# Fitting a minibinder to a DUF2057 family protein from Ferrimonas

This site posed a problem of mixed chemistry. A target helix displayed methionine, leucine, phenylalanine and alanine side chains, with charged residues at either end, beside a patch of strands and polar loops. A binder had to cover the greasy surfaces without stranding polar groups away from water or a partner.

The target, a DUF2057 family protein from Ferrimonas or possibly one domain of it: MRALLFALILSAPGLEAATLSLPDGVSLLSINGNAVPRNDQPVALKPGTQVIQLSYTELLTITPEEHELLRSTPVFLSFIAGEGDYRVRLPELNNSKAIRAFINEPTFTLLEGKTPHPARQLTETQLMAQMARFLAKDEG

The starting 74-residue minibinder: MRRLTAYLIYDEDGLERIEARRDGRLIRSLPGSAASEELRRWLDLPTDGVTVTPDSRDTLDDGEVVVTFTVTVA

Every structure and outcome here reflects a computational prediction, and none was measured in a laboratory. Each variant was made from, and compared with, the best design so far, called the incumbent.

## W42I and P46Y

The binder's helical Trp42 rested on target Phe134, and the backbone of Pro46, in a loop, hydrogen-bonded to target Arg133. In this binder, W42I with P46Y did not alter predicted binding, and the starting design stayed the incumbent.

Ile42 lay against target Gln130 and Met131, while Tyr46 only grazed Arg133. The new packing may have offset the lost contacts.

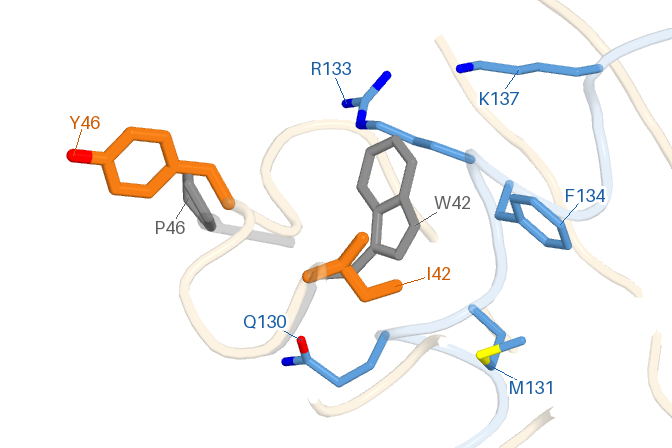
W42I and P46Y near target Gln130, Met131, Arg133 and Phe134, with old side chains gray, new ones orange and target residues blue. These views use one predicted model apiece and draw its polar contacts as dashes; only those that persist from model to model count as bonds in the text.

## R28E and R40L

Arg28, on the binder's third strand, touched target Phe134 and Leu135, hydrogen-bonded to nearby target backbone and paired with Glu139. Helical Arg40 lay on target Thr49 and Val51. Upon R28E and R40L, the complex was predicted to form as readily as before, and neither was kept.

Glu28 retained the hydrophobic contacts and formed a salt bridge with target Lys137, while Leu40 added target Asn32. With both charges available at this end of the target helix, the reversal apparently just exchanged partners.

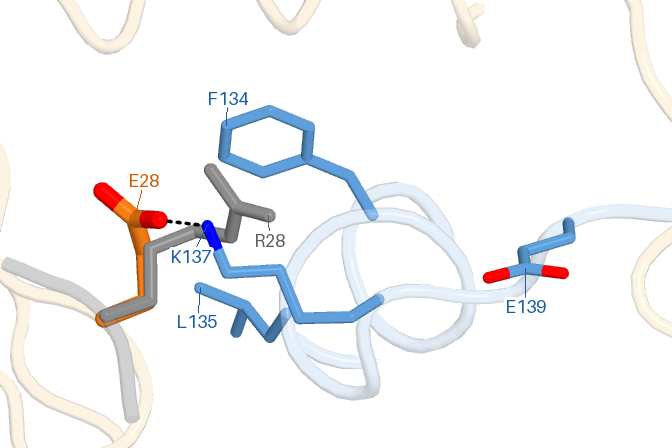
R28E beside target Phe134, Leu135, Lys137 and Glu139.

## E38K and V71I

The binder's helical Glu38 lay across target Met131 and Phe134, and Val71, on the fifth strand, touched target Ala132. Together, E38K and V71I left computed binding as it was, so the incumbent stood.

Lys38 covered the same residues, and Ile71 shifted to target Met128. Position 38 probably contributed through its side-chain carbons more than its charge.

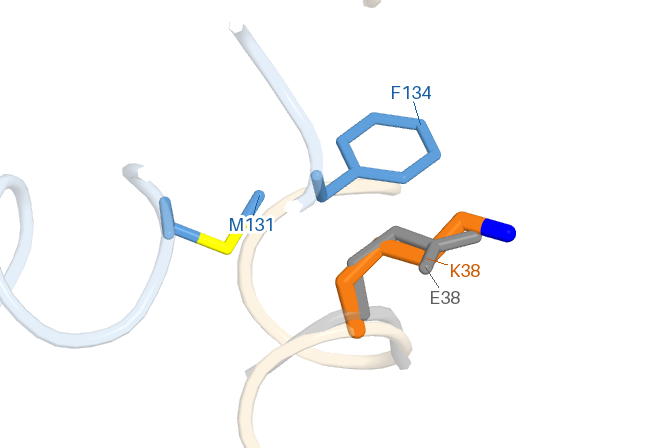
E38K against target Met131 and Phe134.

## R22H

Arg22, on the binder's second strand, formed a salt bridge with target Asp138. With R22H, the binder was expected to bind no differently, and the mutation was dropped.

His22 made no lasting target contact. The bridge seemed dispensable, as ion pairs exposed to water often are.

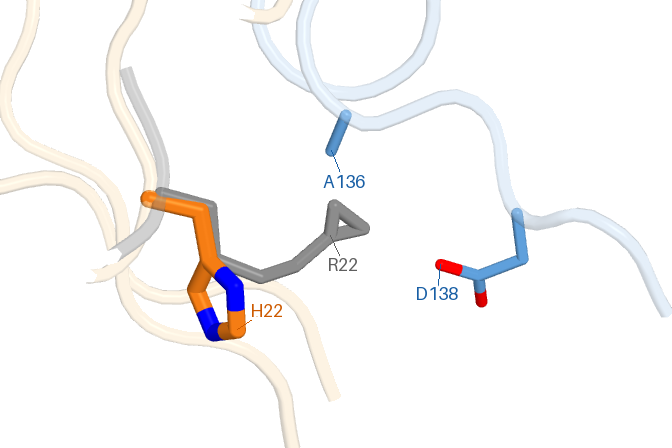
R22H near target Ala136 and Asp138.

## L30K and E38D

Leu30, on the binder's third strand, touched target Phe134, which Glu38 also covered along with Met131. L30K with E38D sharply reduced predicted binding and was discarded.

Lys30 still reached Phe134, but Asp38 had no stable contact, and binder Leu39 lost target Gln130. Aspartate may have been too short, or lysine may have brought charge too near a hydrophobic surface; the pair did not separate these explanations.

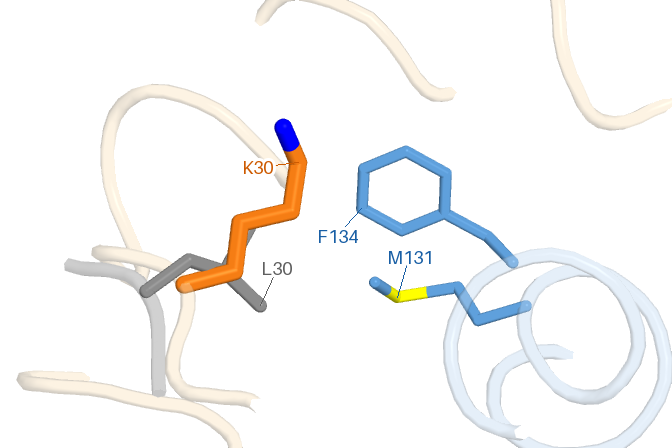
L30K near target Met131 and Phe134, with the old binder laid onto the new pose.

## R28V and L45Q

Binder Arg28 still held its polar network around target Phe134, Lys137 and Glu139, while Leu45, in a loop, brushed target Gln130. Upon R28V and L45Q, the modelled complex formed more readily, and this variant became the incumbent.

Val28 gave up the hydrogen bonds and salt bridge and nestled against target Phe134, Leu135 and Lys137. Gln45 remained peripheral. Valine suits strands and glutamine suits exposed loops, so either could have helped.

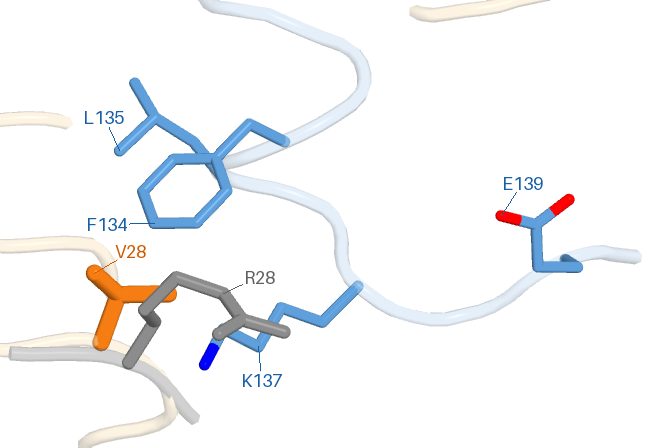
R28V beside target Phe134, Leu135, Lys137 and Glu139.

## L4R and E38Y

Leu4, on the binder's first strand, covered target Leu135 and Ala136, and Glu38 now touched only Phe134. The effect of L4R with E38Y was to weaken predicted binding, so both were rejected.

Arg4 hydrogen-bonded to the target backbone at Ala136 and Lys137 and paired with Asp138, but left Leu135. Tyr38 touched target Met131 and Phe134, while binder Leu15 lost target Phe76. The new polar bonds perhaps failed to repay the lost hydrophobic cover, although tyrosine's bulk could also have mattered.

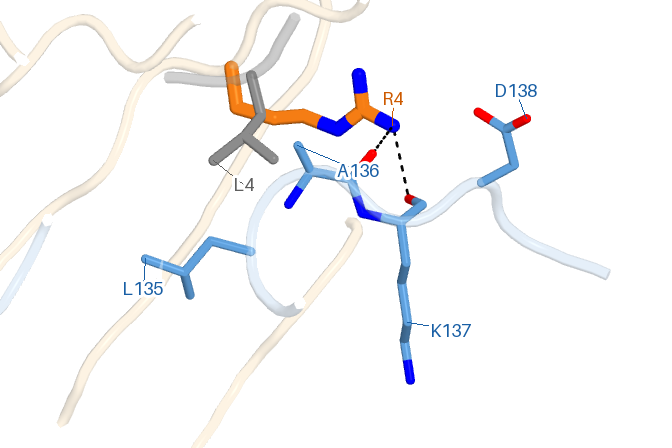
L4R near target Leu135, Ala136, Lys137 and Asp138.

## S36F

Ser36, in the binder's helix, hydrogen-bonded to target Ser30 and touched Asn32, Val51 and Phe76. S36F was predicted to make the binder bind better, and it joined the incumbent.

Phe36 lost the hydrogen bond but spread over target Asn32, Gly33, Val51 and Phe76. Binder Leu15 traded its contact with Phe76 for a backbone hydrogen bond to target Gln53. The ring probably buried a hydrophobic patch that serine had only partly covered, and here the gain belonged to a single mutation.

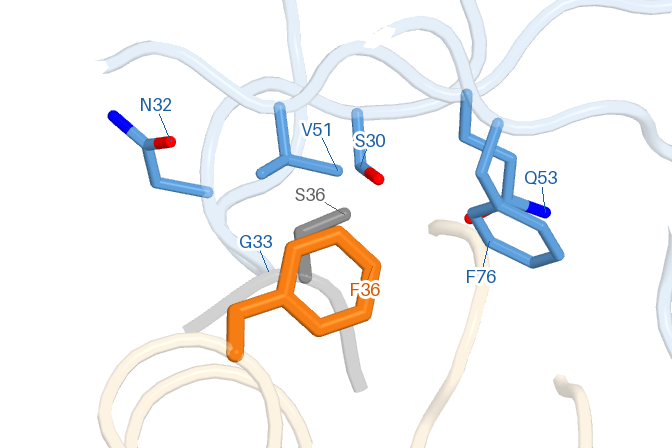
S36F among target Ser30, Asn32, Gly33, Val51 and Phe76.

## A6N and L39H

Ala6, on the binder's first strand, faced target Met128, and helical Leu39 sat among target Val51, Leu122, Leu127 and Met131. In this binder, A6N with L39H greatly reduced predicted binding, and the incumbent remained.

The variant could not be placed reliably on the target, so its contacts were unknown. Both mutations put polar groups into hydrophobic surroundings, a plausible cost at either position.

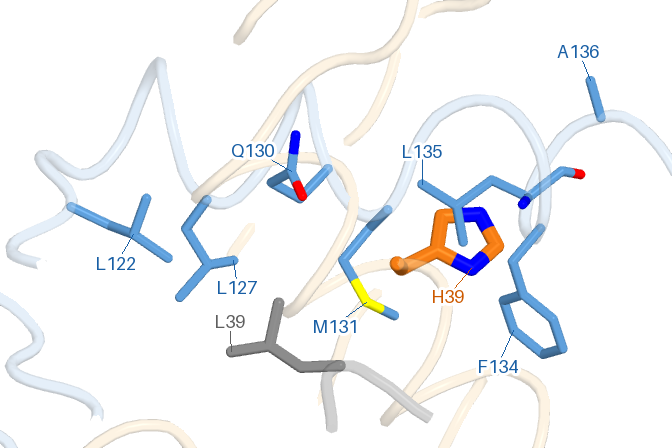
L39H near target Leu122, Leu127 and Met131, with the variant laid onto the earlier design's pose.

## G32T and V67N

Gly32, in the binder's helix, skimmed target Gly33, and Val67, on the fifth strand, hardly reached target Glu124. Upon G32T and V67N, the complex was predicted to form far less readily, and neither was retained.

Thr32 touched Gly33 and Asn67 hydrogen-bonded to Glu124, while the binder lost some contacts with target Gln53, Thr125 and Met131. These shifts did not readily explain so large a drop. Replacing a flexible glycine or a strand-favoring valine may have strained the binder's fold.

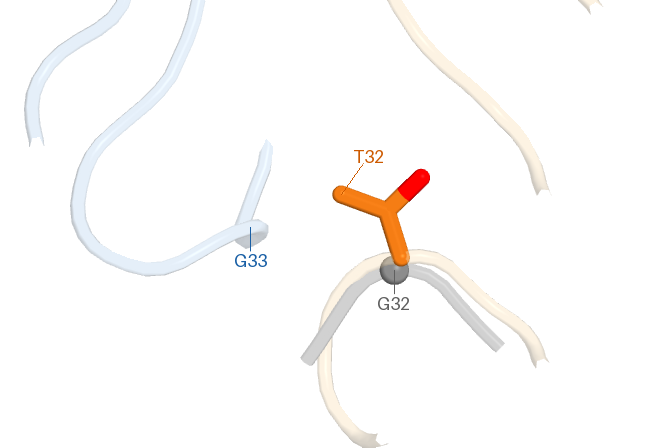
G32T beside target Gly33.

## S33P and W42Q

In the binder's helix, Ser33 hovered by the target loop from Asn32 to Asn34, and Trp42 lay on target Arg133 and Phe134. S33P with W42Q strengthened computed binding, giving a new incumbent.

Pro33 settled on target Gly33, Gln42 kept Phe134, and binder Arg40 gained target Asn32. Proline may have stiffened the start of the helix, and tryptophan's large ring seemed unnecessary, but neither mutation was tested alone.

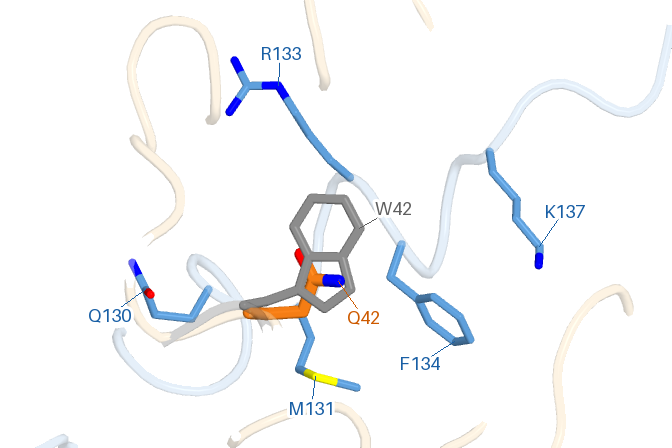
W42Q near target Gln130, Met131, Arg133 and Phe134.

## G14Y

Gly14, in a binder loop, made only glancing contact with target Leu29 and Gln53. With G14Y, the binder was expected to bind about as well, and glycine stayed.

Tyr14 lay on target Leu29 and Ala35, and binder Asp13 found new partners, but binder Tyr10 lost target Phe76. The mutation appeared to redistribute contacts without net benefit.

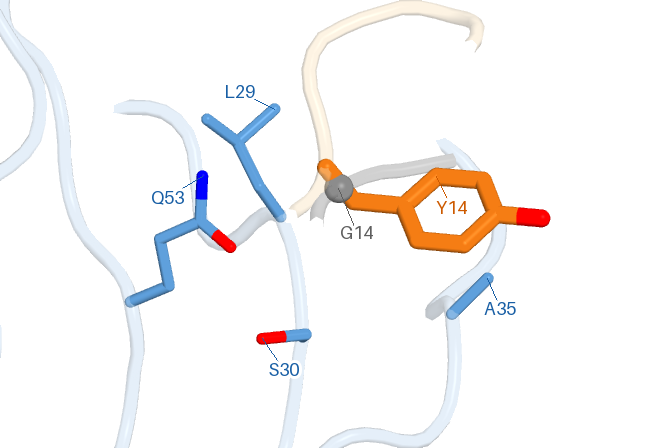
G14Y near target Leu29, Ser30, Ala35 and Gln53.

## R2H

Arg2, on the binder's first strand, touched target Ala136 and hydrogen-bonded to its backbone. R2H did not change predicted binding appreciably and was not adopted.

His2 touched target Ala136 and Glu139 without that bond, suggesting a tolerant position at the interface rim.

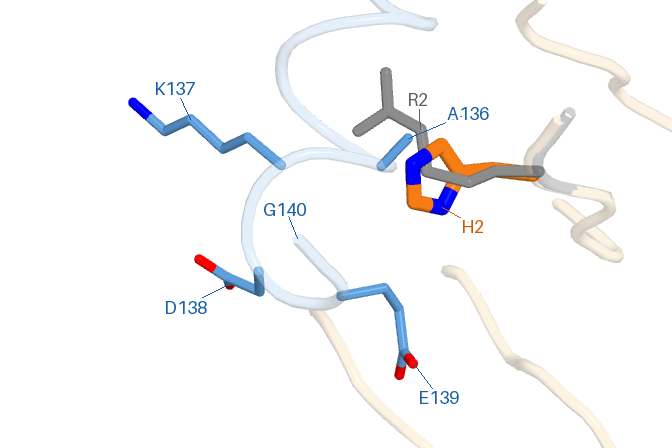
R2H near target Ala136, Lys137, Asp138 and Glu139.

## Q42Y and V52F

Binder Gln42 touched target Phe134, and Val52, on the fourth strand, fitted against target Thr125, Met128 and Ala129. Upon Q42Y and V52F, the modelled complex formed much less readily, so the incumbent held.

Both rings kept their predecessors' partners, but binder Ala6, Glu38 and Val71 lost target Met128, Met131 and Ala132, respectively. Phe52 may have propped the binder's sheet away from the target helix. It was the likelier cause because position 42 had accommodated tryptophan, though this remained unproven.

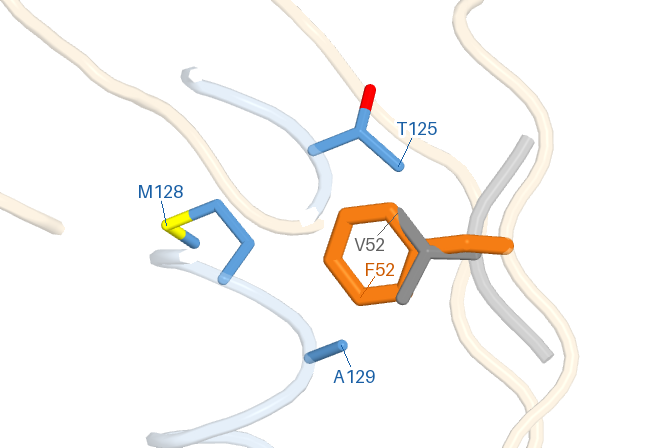
V52F against target Thr125, Met128 and Ala129.

## P33K and L43I

In the binder's helix, Pro33 rested on target Gly33, and the backbone of Leu43 hydrogen-bonded to target Arg120. P33K with L43I left predicted binding essentially as it was, and both were set aside.

Lys33 hydrogen-bonded to target Asn34, while Ile43 kept the backbone bond and added target Leu122. Proline thus seemed replaceable, at least alongside Ile43.

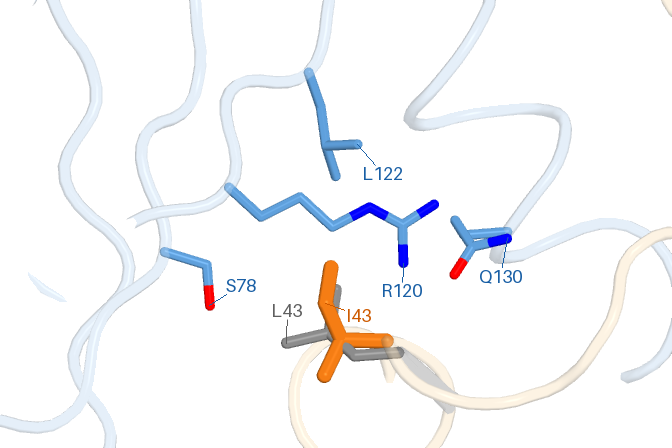
L43I near target Ser78, Arg120, Leu122 and Gln130.

## A20I and R57H

Ala20, on the binder's second strand, faced target Leu135. Arg57, on the fourth, touched target Thr73 and formed a salt bridge with Glu124. A20I with R57H was predicted to make the binder bind worse, and the incumbent was retained.

Ile20 still touched Leu135, His57 had no persistent partner, and binder contacts with target Ala129, Ala132 and Phe134 fell away. The lost bridge, crowding by isoleucine, or both could have been responsible.

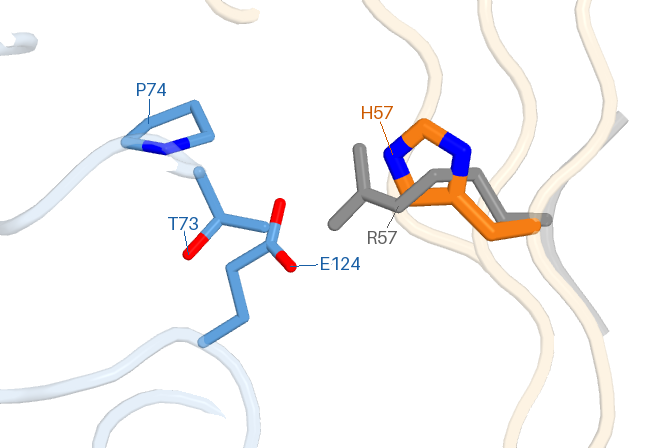
R57H near target Thr73, Pro74 and Glu124.

## The resulting design

The best design carried R28V, S33P, S36F, W42Q and L45Q. It had a confidently modelled interface and was predicted to bind far better than the start.

Its sequence: MRRLTAYLIYDEDGLERIEARRDGRLIVSLPGPAAFEELRRQLDQPTDGVTVTPDSRDTLDDGEVVVTFTVTVA

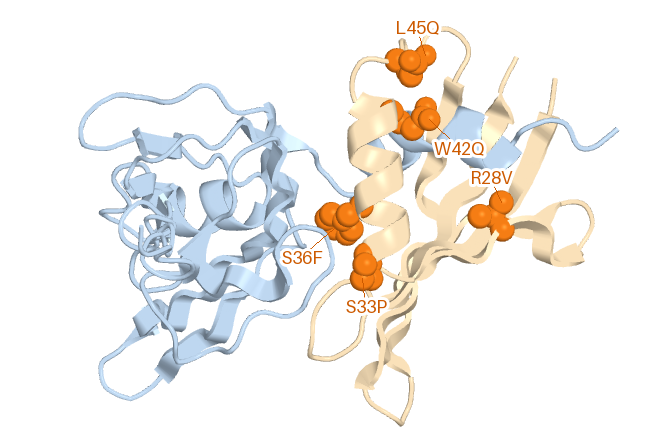
The whole final complex, with the target pale blue, the binder pale orange and side chains that differ from the start as orange spheres.

## What the predictions favored

The predictions favored close hydrophobic cover of the target helix. Compact binder side chains, Ala6, Val50, Val52 and Val71, lined target Met128, Ala129 and Ala132. Binder Leu39 covered target Leu127 and Met131, while Leu4, Ala20, Val28 and Leu30 enclosed target Phe134 and Leu135. The clearest single gain came from an aromatic ring at binder position 36, over target Val51 and Phe76.

Binder position 38 accepted a long, flexible side chain of either charge, and glutamine sufficed at 42. Salt bridges to the target's Asp138 and Glu139 looked optional, whereas binder Arg57, paired with target Glu124, seemed worth keeping.

The patterns to avoid came from paired mutations and were therefore tentative: polar or charged residues at binder positions 4, 6, 30 and 39, aspartate or tyrosine at 38, added bulk at 20 and 52, and replacement of Gly32 or Val67. Extra hydrogen bonds did not by themselves improve predicted binding when the surrounding packing suffered.